# Mutating a minibinder against Spermatogenesis-associated protein 4

Target, Spermatogenesis-associated protein 4: MLPREVLKWLQSLDLSLPIRNTRRDFSNGYLIAEIFSWYYPKEIQMHSFDNGTSIETKTGNWSIITRFFQRQEFVIPREEIEGTIHCKPAAAQLLVQRIYAILTNRK

Starting binder: METGEQRYARLMRRKFDRYQREAAQGDPIAVLMQQRAIVLLLNARDAPGLRELGREFAREFRASQ

Structure prediction before any mutation:
């Protein structure tokens, strides 16, 4: 379960899909991309992403996201990314909380 | 079959129309969200249709002021 302050932050972004199951809903990368599109509209082009569940969709979405992470030099544990892709317990919660810290504490 | 561009355009139209209704009811956050939607679409790379939609949103936003 995500912390209340993280949930409020996510709500402020008016994401296109409801977050009903954090583990499952972040797995394909679409919502992660949408979060970053708010902050990096020139870097993350949402029309390049697909909200599907196939391995091809996940691979395509996450290749764009991980290249973006590398360009921005964001330090994100591979374990959190891979765990999110594979719906491992708590992985998406940790990833989203880390992203929250990156995007809201950038000073 | 709906392309990623067509899907994004559809989603953004729905959001923008909702923001317009909320702004008309006096919600200042909705005005900011309309402006943000316009910026997102105007920055769309390799998608002139999305940029044209952004310009259309901008015209609608100005008309509502």
């Amino acid at each position: 379960m995500l912390p209340r302050e993280v949930l409020k932050w996510l709500q402020s972004l008016d994401l296109s899909l409801p977050i009903r199951n954090t583990r499952r809903d972040f797995s394909n990368g679409y919502l992660i991309a949408e979060i970053f599109s708010w902050y990096y509209p020139k870097e993350i082009q949402m029309h390049s992403f697909d909200n599907g569940t196939s391995i091809e969709t996940k691979t395509g979405n996450w290749s764009i996201i991980t290249r973006f992470f590398q360009r921005q030099e964001f330090v994100i544990p591979r374990e959190e990314i891979e765990g999110t892709i594979h719906c491992k317990p708590a992985a998406a919660q940790l990833l989203v909380q880390r992203i929250y810290a990156i995007l809201t504490n950038r000073k | 079959m709906e392309t990623g561009e067509q899907r994004y355009a559809r989603l953004m139209r729905r959001k923008f129309d909702r923001y317009q209704r909320e702004a008309a009811q006096g919600d200042p956050i909705a005005v900011l969200m309309q402006q943000r939607a316009i910026v997102l679409l105007l920055n769309a790379r390799d998608a002139p249709g999305l940029r044209e939609l952004g310009r259309e949103f901008a015209r609608e936003f100005r008309a509502s002021q």

All structures and binding effects described here are computed, not measured.

## Helix 1 and its neighbors

The first candidate combines p.Tyr8Phe, p.Arg18Lys and p.Leu50Phe. Binder Tyr8 rests against target Met46 and His47, Arg18 forms a salt bridge with target Asp14, and Leu50 also touches His47. With these mutations, predicted engagement is far worse than for the incumbent, the best design so far. No reliable pose emerges, and the responsible mutation cannot be identified.

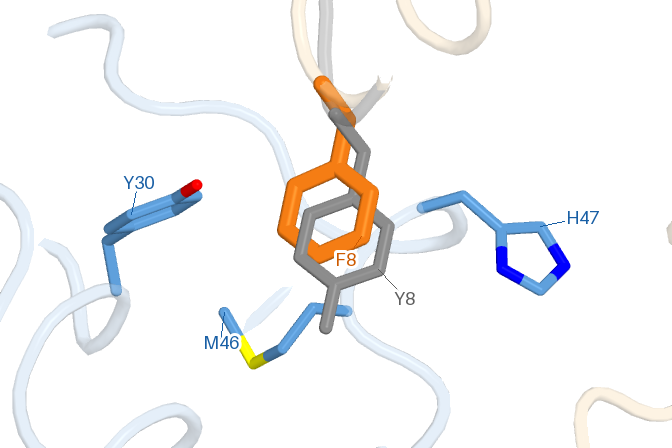
Position 8 with p.Tyr8Phe, overlaid on the earlier pose, shows the old side chain in gray, the new in orange, and target Tyr30, Met46 and His47 in blue. Throughout, dashed lines are the polar contacts of just the one model drawn; a bond that most other predictions lack is treated as absent in the text.

Next come p.Arg7Lys, p.Leu11Gln and p.Lys15Tyr. Binder Arg7 bonds to the target's Phe49 backbone and Asp50, while Leu11 grazes Ser16 and Tyr30. Binder Lys15 hydrogen-bonds to the target's Asp14 backbone and Ser16 and pairs with Glu34. The set severely hurts predicted binding and leaves the pose uncertain. Disruption of these polar links may contribute.

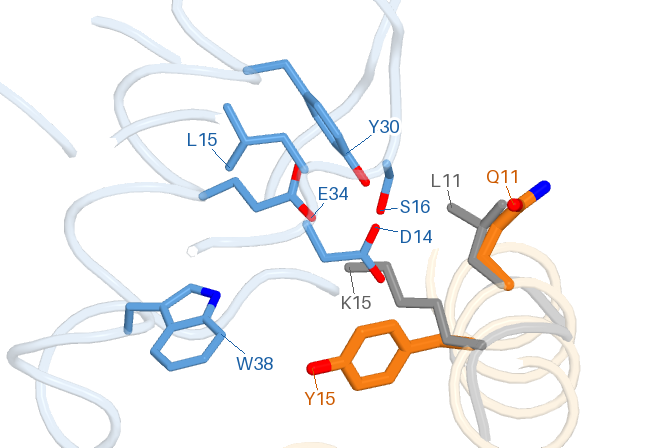
Mutations p.Lys15Tyr and p.Leu11Gln are overlaid on the earlier pose beside target Asp14, Ser16, Tyr30 and Glu34.

The pair p.Lys15Leu and p.Arg36Glu alters the same lysine and an arginine that lies against target Trp38 and bonds to its backbone. The binder is predicted to underperform the incumbent by a wide margin, with no dependable pose. Leucine cannot form salt bridges, and glutamate suits an aromatic face poorly, so either could matter.

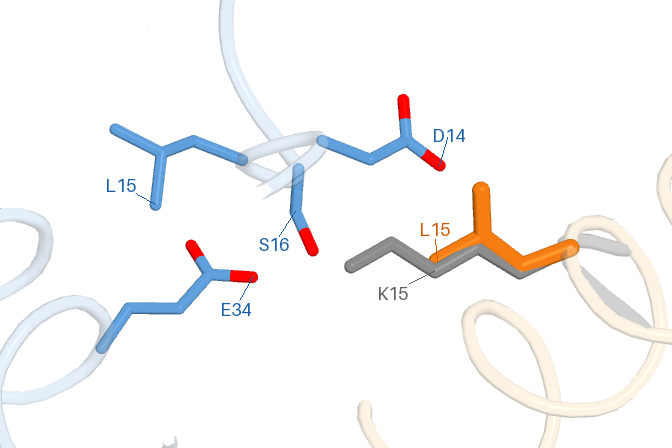
Mutation p.Lys15Leu is overlaid on the earlier pose near target Asp14, Ser16 and Glu34.

On its own, p.Arg18Ile replaces the salt-bridge partner of target Asp14. Modelled engagement is far worse than the incumbent's, and the binder's placement is unresolved. Isoleucine offers the carboxylate no charge, which suggests that this ion pair helps anchor helix 1.

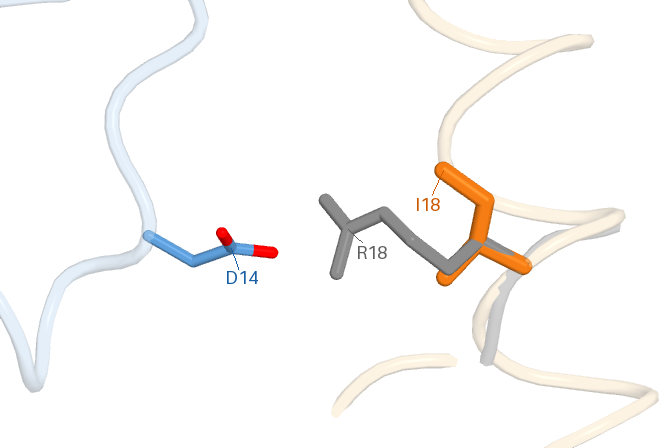
Mutation p.Arg18Ile is shown with target Asp14.

## The loop and the flanking helices

Consider p.Arg45Ser. The binder's loop arginine bonds to the backbone of target Lys42 and lies along Gln45, while its own backbone bonds to Gln45 and His47. The mutation greatly hurts predicted binding, and no credible pose is found. Serine is probably too short to replace the side-chain contacts.

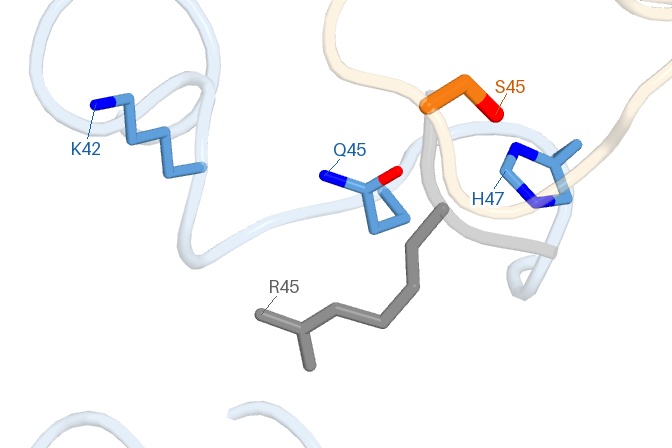
Mutation p.Arg45Ser is overlaid on the earlier pose with target Lys42, Gln45 and His47.

Mutations p.Arg7Tyr and p.Lys15Glu change the binder's partners for target Asp50 and Glu34, respectively. This candidate is predicted to fall far below the incumbent and has no settled pose. Both salt bridges become impossible, and binder Glu15 might repel target Glu34.

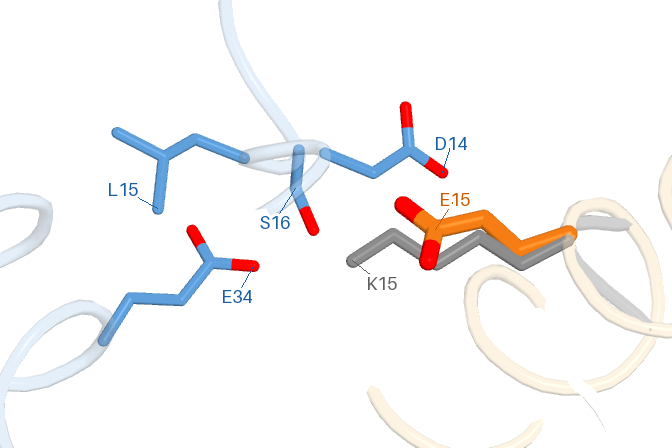
Mutation p.Lys15Glu is overlaid on the earlier pose near target Asp14, Ser16 and Glu34.

The next candidate carries p.Arg36Ala, opposite target Trp38, and p.Arg45Pro, beside target Lys42 and Gln45. The target is predicted to be engaged far worse than by the incumbent, again without a trustworthy pose. Alanine has little reach, and proline lacks a backbone NH, so both contact patches may suffer.

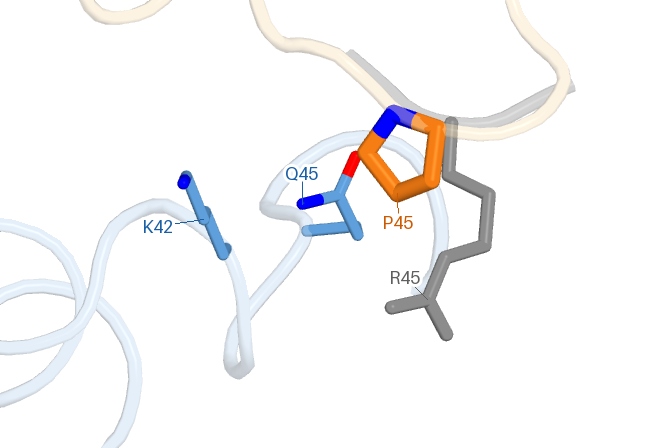
Mutation p.Arg45Pro is overlaid on the earlier pose beside target Lys42 and Gln45.

## Helix 2 and adjoining contacts

Mutations p.Ile29Arg and p.Leu32Val affect binder residues with no consistent target contact. Together they help predicted binding, and this candidate becomes the incumbent. Neither new residue makes steady contact either, so the interface does not explain the gain.

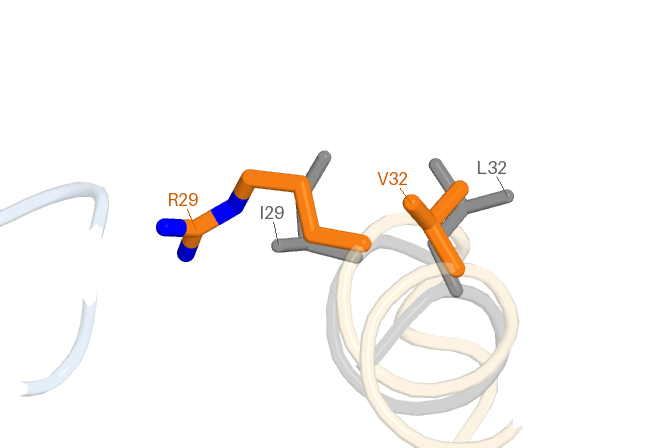
Mutations p.Ile29Arg and p.Leu32Val are shown, with no target residue close enough to draw.

Onto this design go p.Leu11Glu, p.Asn43Ser and p.Arg45Lys. Binder Leu11 now rests on target Ser16, Asn43 contacts Pro41, Lys42 and Gln45, and Arg45 retains its original bonds. The binder is predicted to outperform the incumbent, and all three mutations are carried forward. Glu11 hydrogen-bonds to target Tyr30, Ser43 touches Pro41, and Lys45 touches Lys42, while binder Leu40 loses contact with Trp38. The new hydrogen bond may offset the thinner loop contacts, although no mutation is isolated.

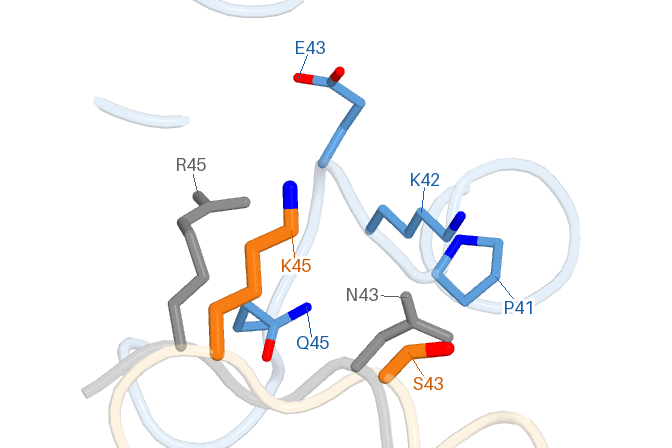
Mutations p.Arg45Lys and p.Asn43Ser are shown with target Pro41, Lys42, Glu43 and Gln45.

The following pair is p.Gln34Met, at a position without steady target contact, and p.Leu40Pro, where leucine rests against target Pro41. Modelled engagement is better than the incumbent's, so both are kept. Met34 makes no consistent contact and Pro40 only brushes Pro41, but binder Val39 now packs there. Proline usually strains a helix, yet a smaller residue may let its neighbor approach the target.

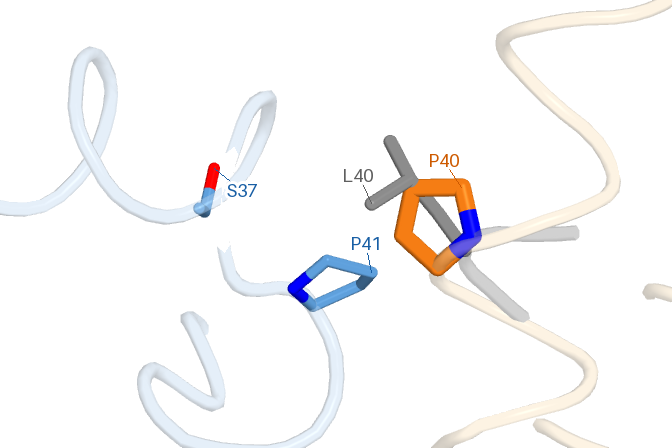
Mutation p.Leu40Pro is shown with target Ser37 and Pro41.

Now consider p.Ser43Tyr with p.Lys45Gln. In the incumbent, binder Ser43 contacts target Pro41 and Gln45, and Lys45 bonds to Lys42, Gln45 and His47. Predicted binding is essentially unchanged, and the incumbent stays. Tyr43 adds packing against target Lys42, while binder Gln45 loses the bond to that residue but keeps its own backbone bonds. These effects may cancel.

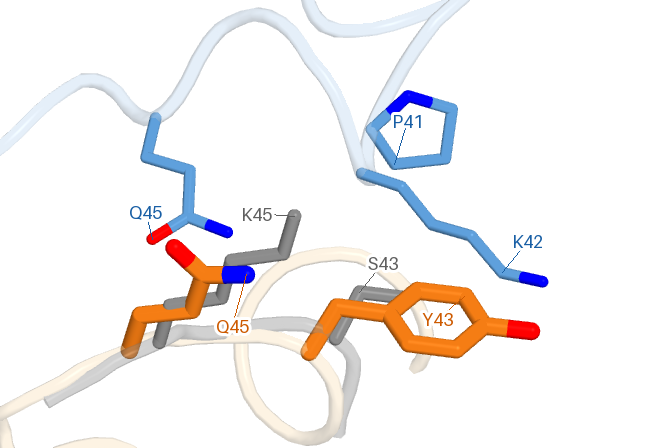
Mutations p.Lys45Gln and p.Ser43Tyr are shown with target Pro41, Lys42 and Gln45.

Mutations p.Met33Asn and p.Pro40Leu replace a methionine that skims target Ser12, Leu13 and Asp14 and the proline that brushes Pro41. The binder is predicted to underperform the incumbent. Asn33 remains marginal, while Leu40 packs against target Ser37, Trp38 and Pro41, and binder Val39 loses its contact. Leucine may crowd out its neighbor, although the loss of methionine could also be responsible.

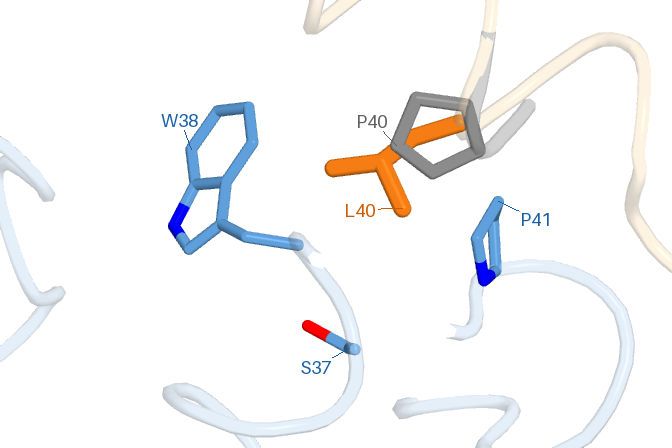
Mutation p.Pro40Leu is shown with target Ser37, Trp38 and Pro41.

Next are p.Arg36Gln and p.Ser43Thr, at residues resting on target Trp38 and Pro41, respectively. Predicted engagement is worse than the incumbent's. Gln36 still touches Trp38, and Thr43 shifts from Pro41 to Lys42 while keeping its backbone bond to Gln45. Losing a positive charge beside the tryptophan ring is one possible cause.

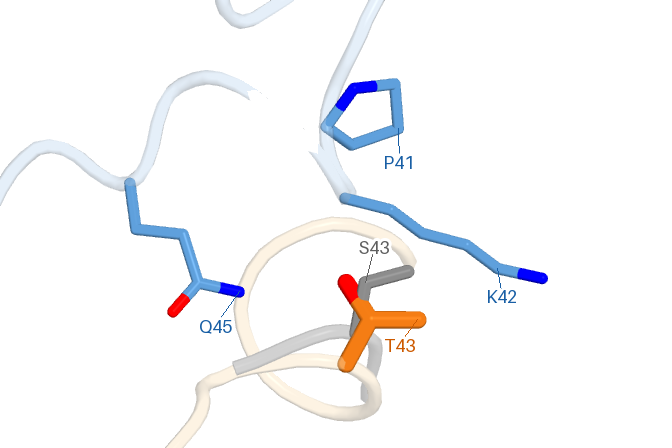
Mutation p.Ser43Thr is shown with target Pro41, Lys42 and Gln45.

## Positions facing target Glu34, Pro41 and His47

Consider p.Lys15Asn and p.Ala47Gln. Binder Lys15 still links target Asp14, Ser16 and Glu34, and Ala47 sits against His47. The pair badly hurts predicted binding and yields no reliable pose. Asparagine lacks lysine's reach and charge, and glutamine may be too large for alanine's place.

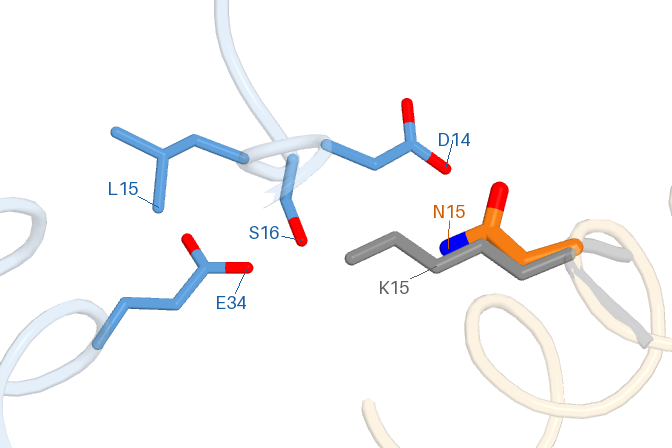
Mutation p.Lys15Asn is overlaid on the earlier pose near target Asp14, Ser16 and Glu34.

The single mutation p.Pro40Ala replaces the proline that lightly touches target Pro41. The binder is predicted to outperform the incumbent and takes its place. Ala40 also only brushes Pro41, but binder Met12 and Met33 now pack against target Trp38, and binder Asp46 hydrogen-bonds to His47. Binder Lys45 loses its packing on Gln45 and its bond to His47. Alanine plausibly steadies the helix without restoring leucine's bulk.

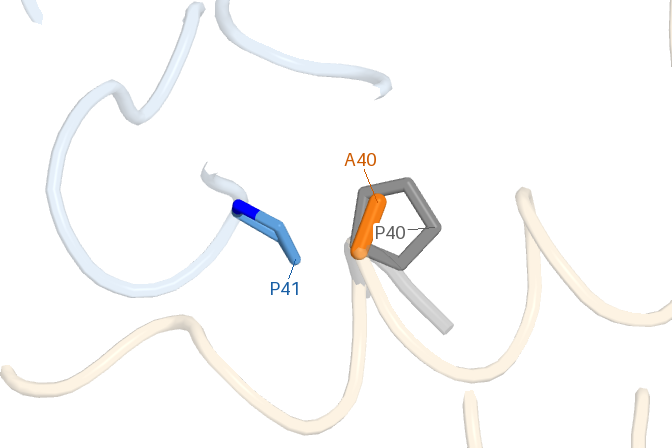
Mutation p.Pro40Ala is shown with target Pro41.

Mutations p.Gly4Ala and p.Lys45Gln change a glycine that grazes target His47 and a lysine whose backbone bonds to target Gln45. The target is predicted to be engaged about as well as by the incumbent, which is retained. Ala4 packs against His47, while the new glutamine only skims target Lys42 and Gln45. A small gain may balance a small loss.

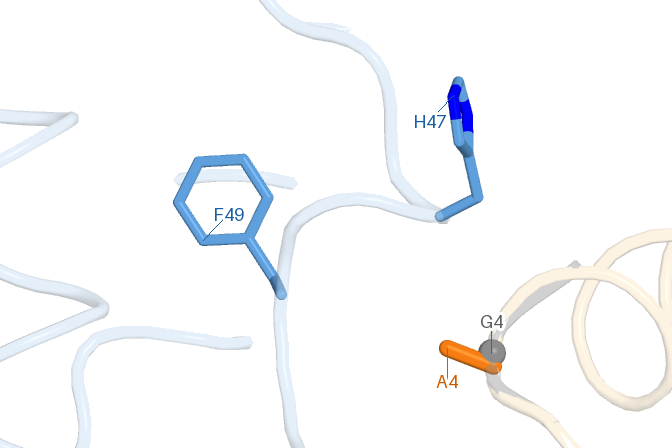
Mutation p.Gly4Ala is shown with target His47 and Phe49.

## The resulting interface

The best design overall carries p.Leu11Glu, p.Ile29Arg, p.Leu32Val, p.Gln34Met, p.Leu40Ala, p.Asn43Ser and p.Arg45Lys. It is predicted to bind far better than the starting design, with a confidently modelled interface.

Final binder: METGEQRYAREMRRKFDRYQREAAQGDPRAVVMMQRAIVALLSAKDAPGLRELGREFAREFRASQ

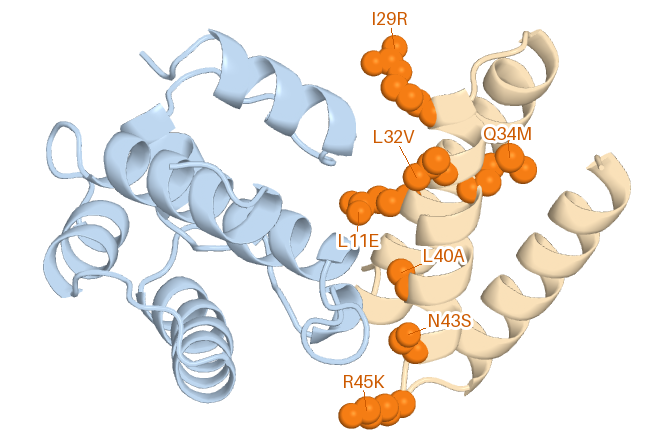
The final complex shows the target in pale blue, the binder in pale orange, and side chains that differ from the start as orange spheres.

On helix 1, the predictions favor long, positively charged side chains: Lys15 for target Glu34, Ser16 and the Asp14 backbone, and Arg18 for Asp14, which binder Tyr19 also hydrogen-bonds. Binder Arg7 bonds to target Tyr30 and the backbones of Met46 and Phe49. Of these positions, only 18 is tested alone, although every candidate replacing Lys15 fares far worse.

The predictions also favor hydrophobic surface against the target's rings. Binder Met12 and Met33 cover Trp38 alongside Arg36, Val39 and Ser43 meet Pro41, and Tyr8, Ala47 and Leu50 surround His47, with Asp46 adding a hydrogen bond.

Position 40 appears best served by a small, helix-friendly residue. Position 45 accepts arginine, lysine or glutamine in the designs tested, but serine is strongly disfavored. The predictions argue against removing the positive charge at 15, 18 or 36 and, more tentatively, against proline at 45 or bulk at 40 and 47.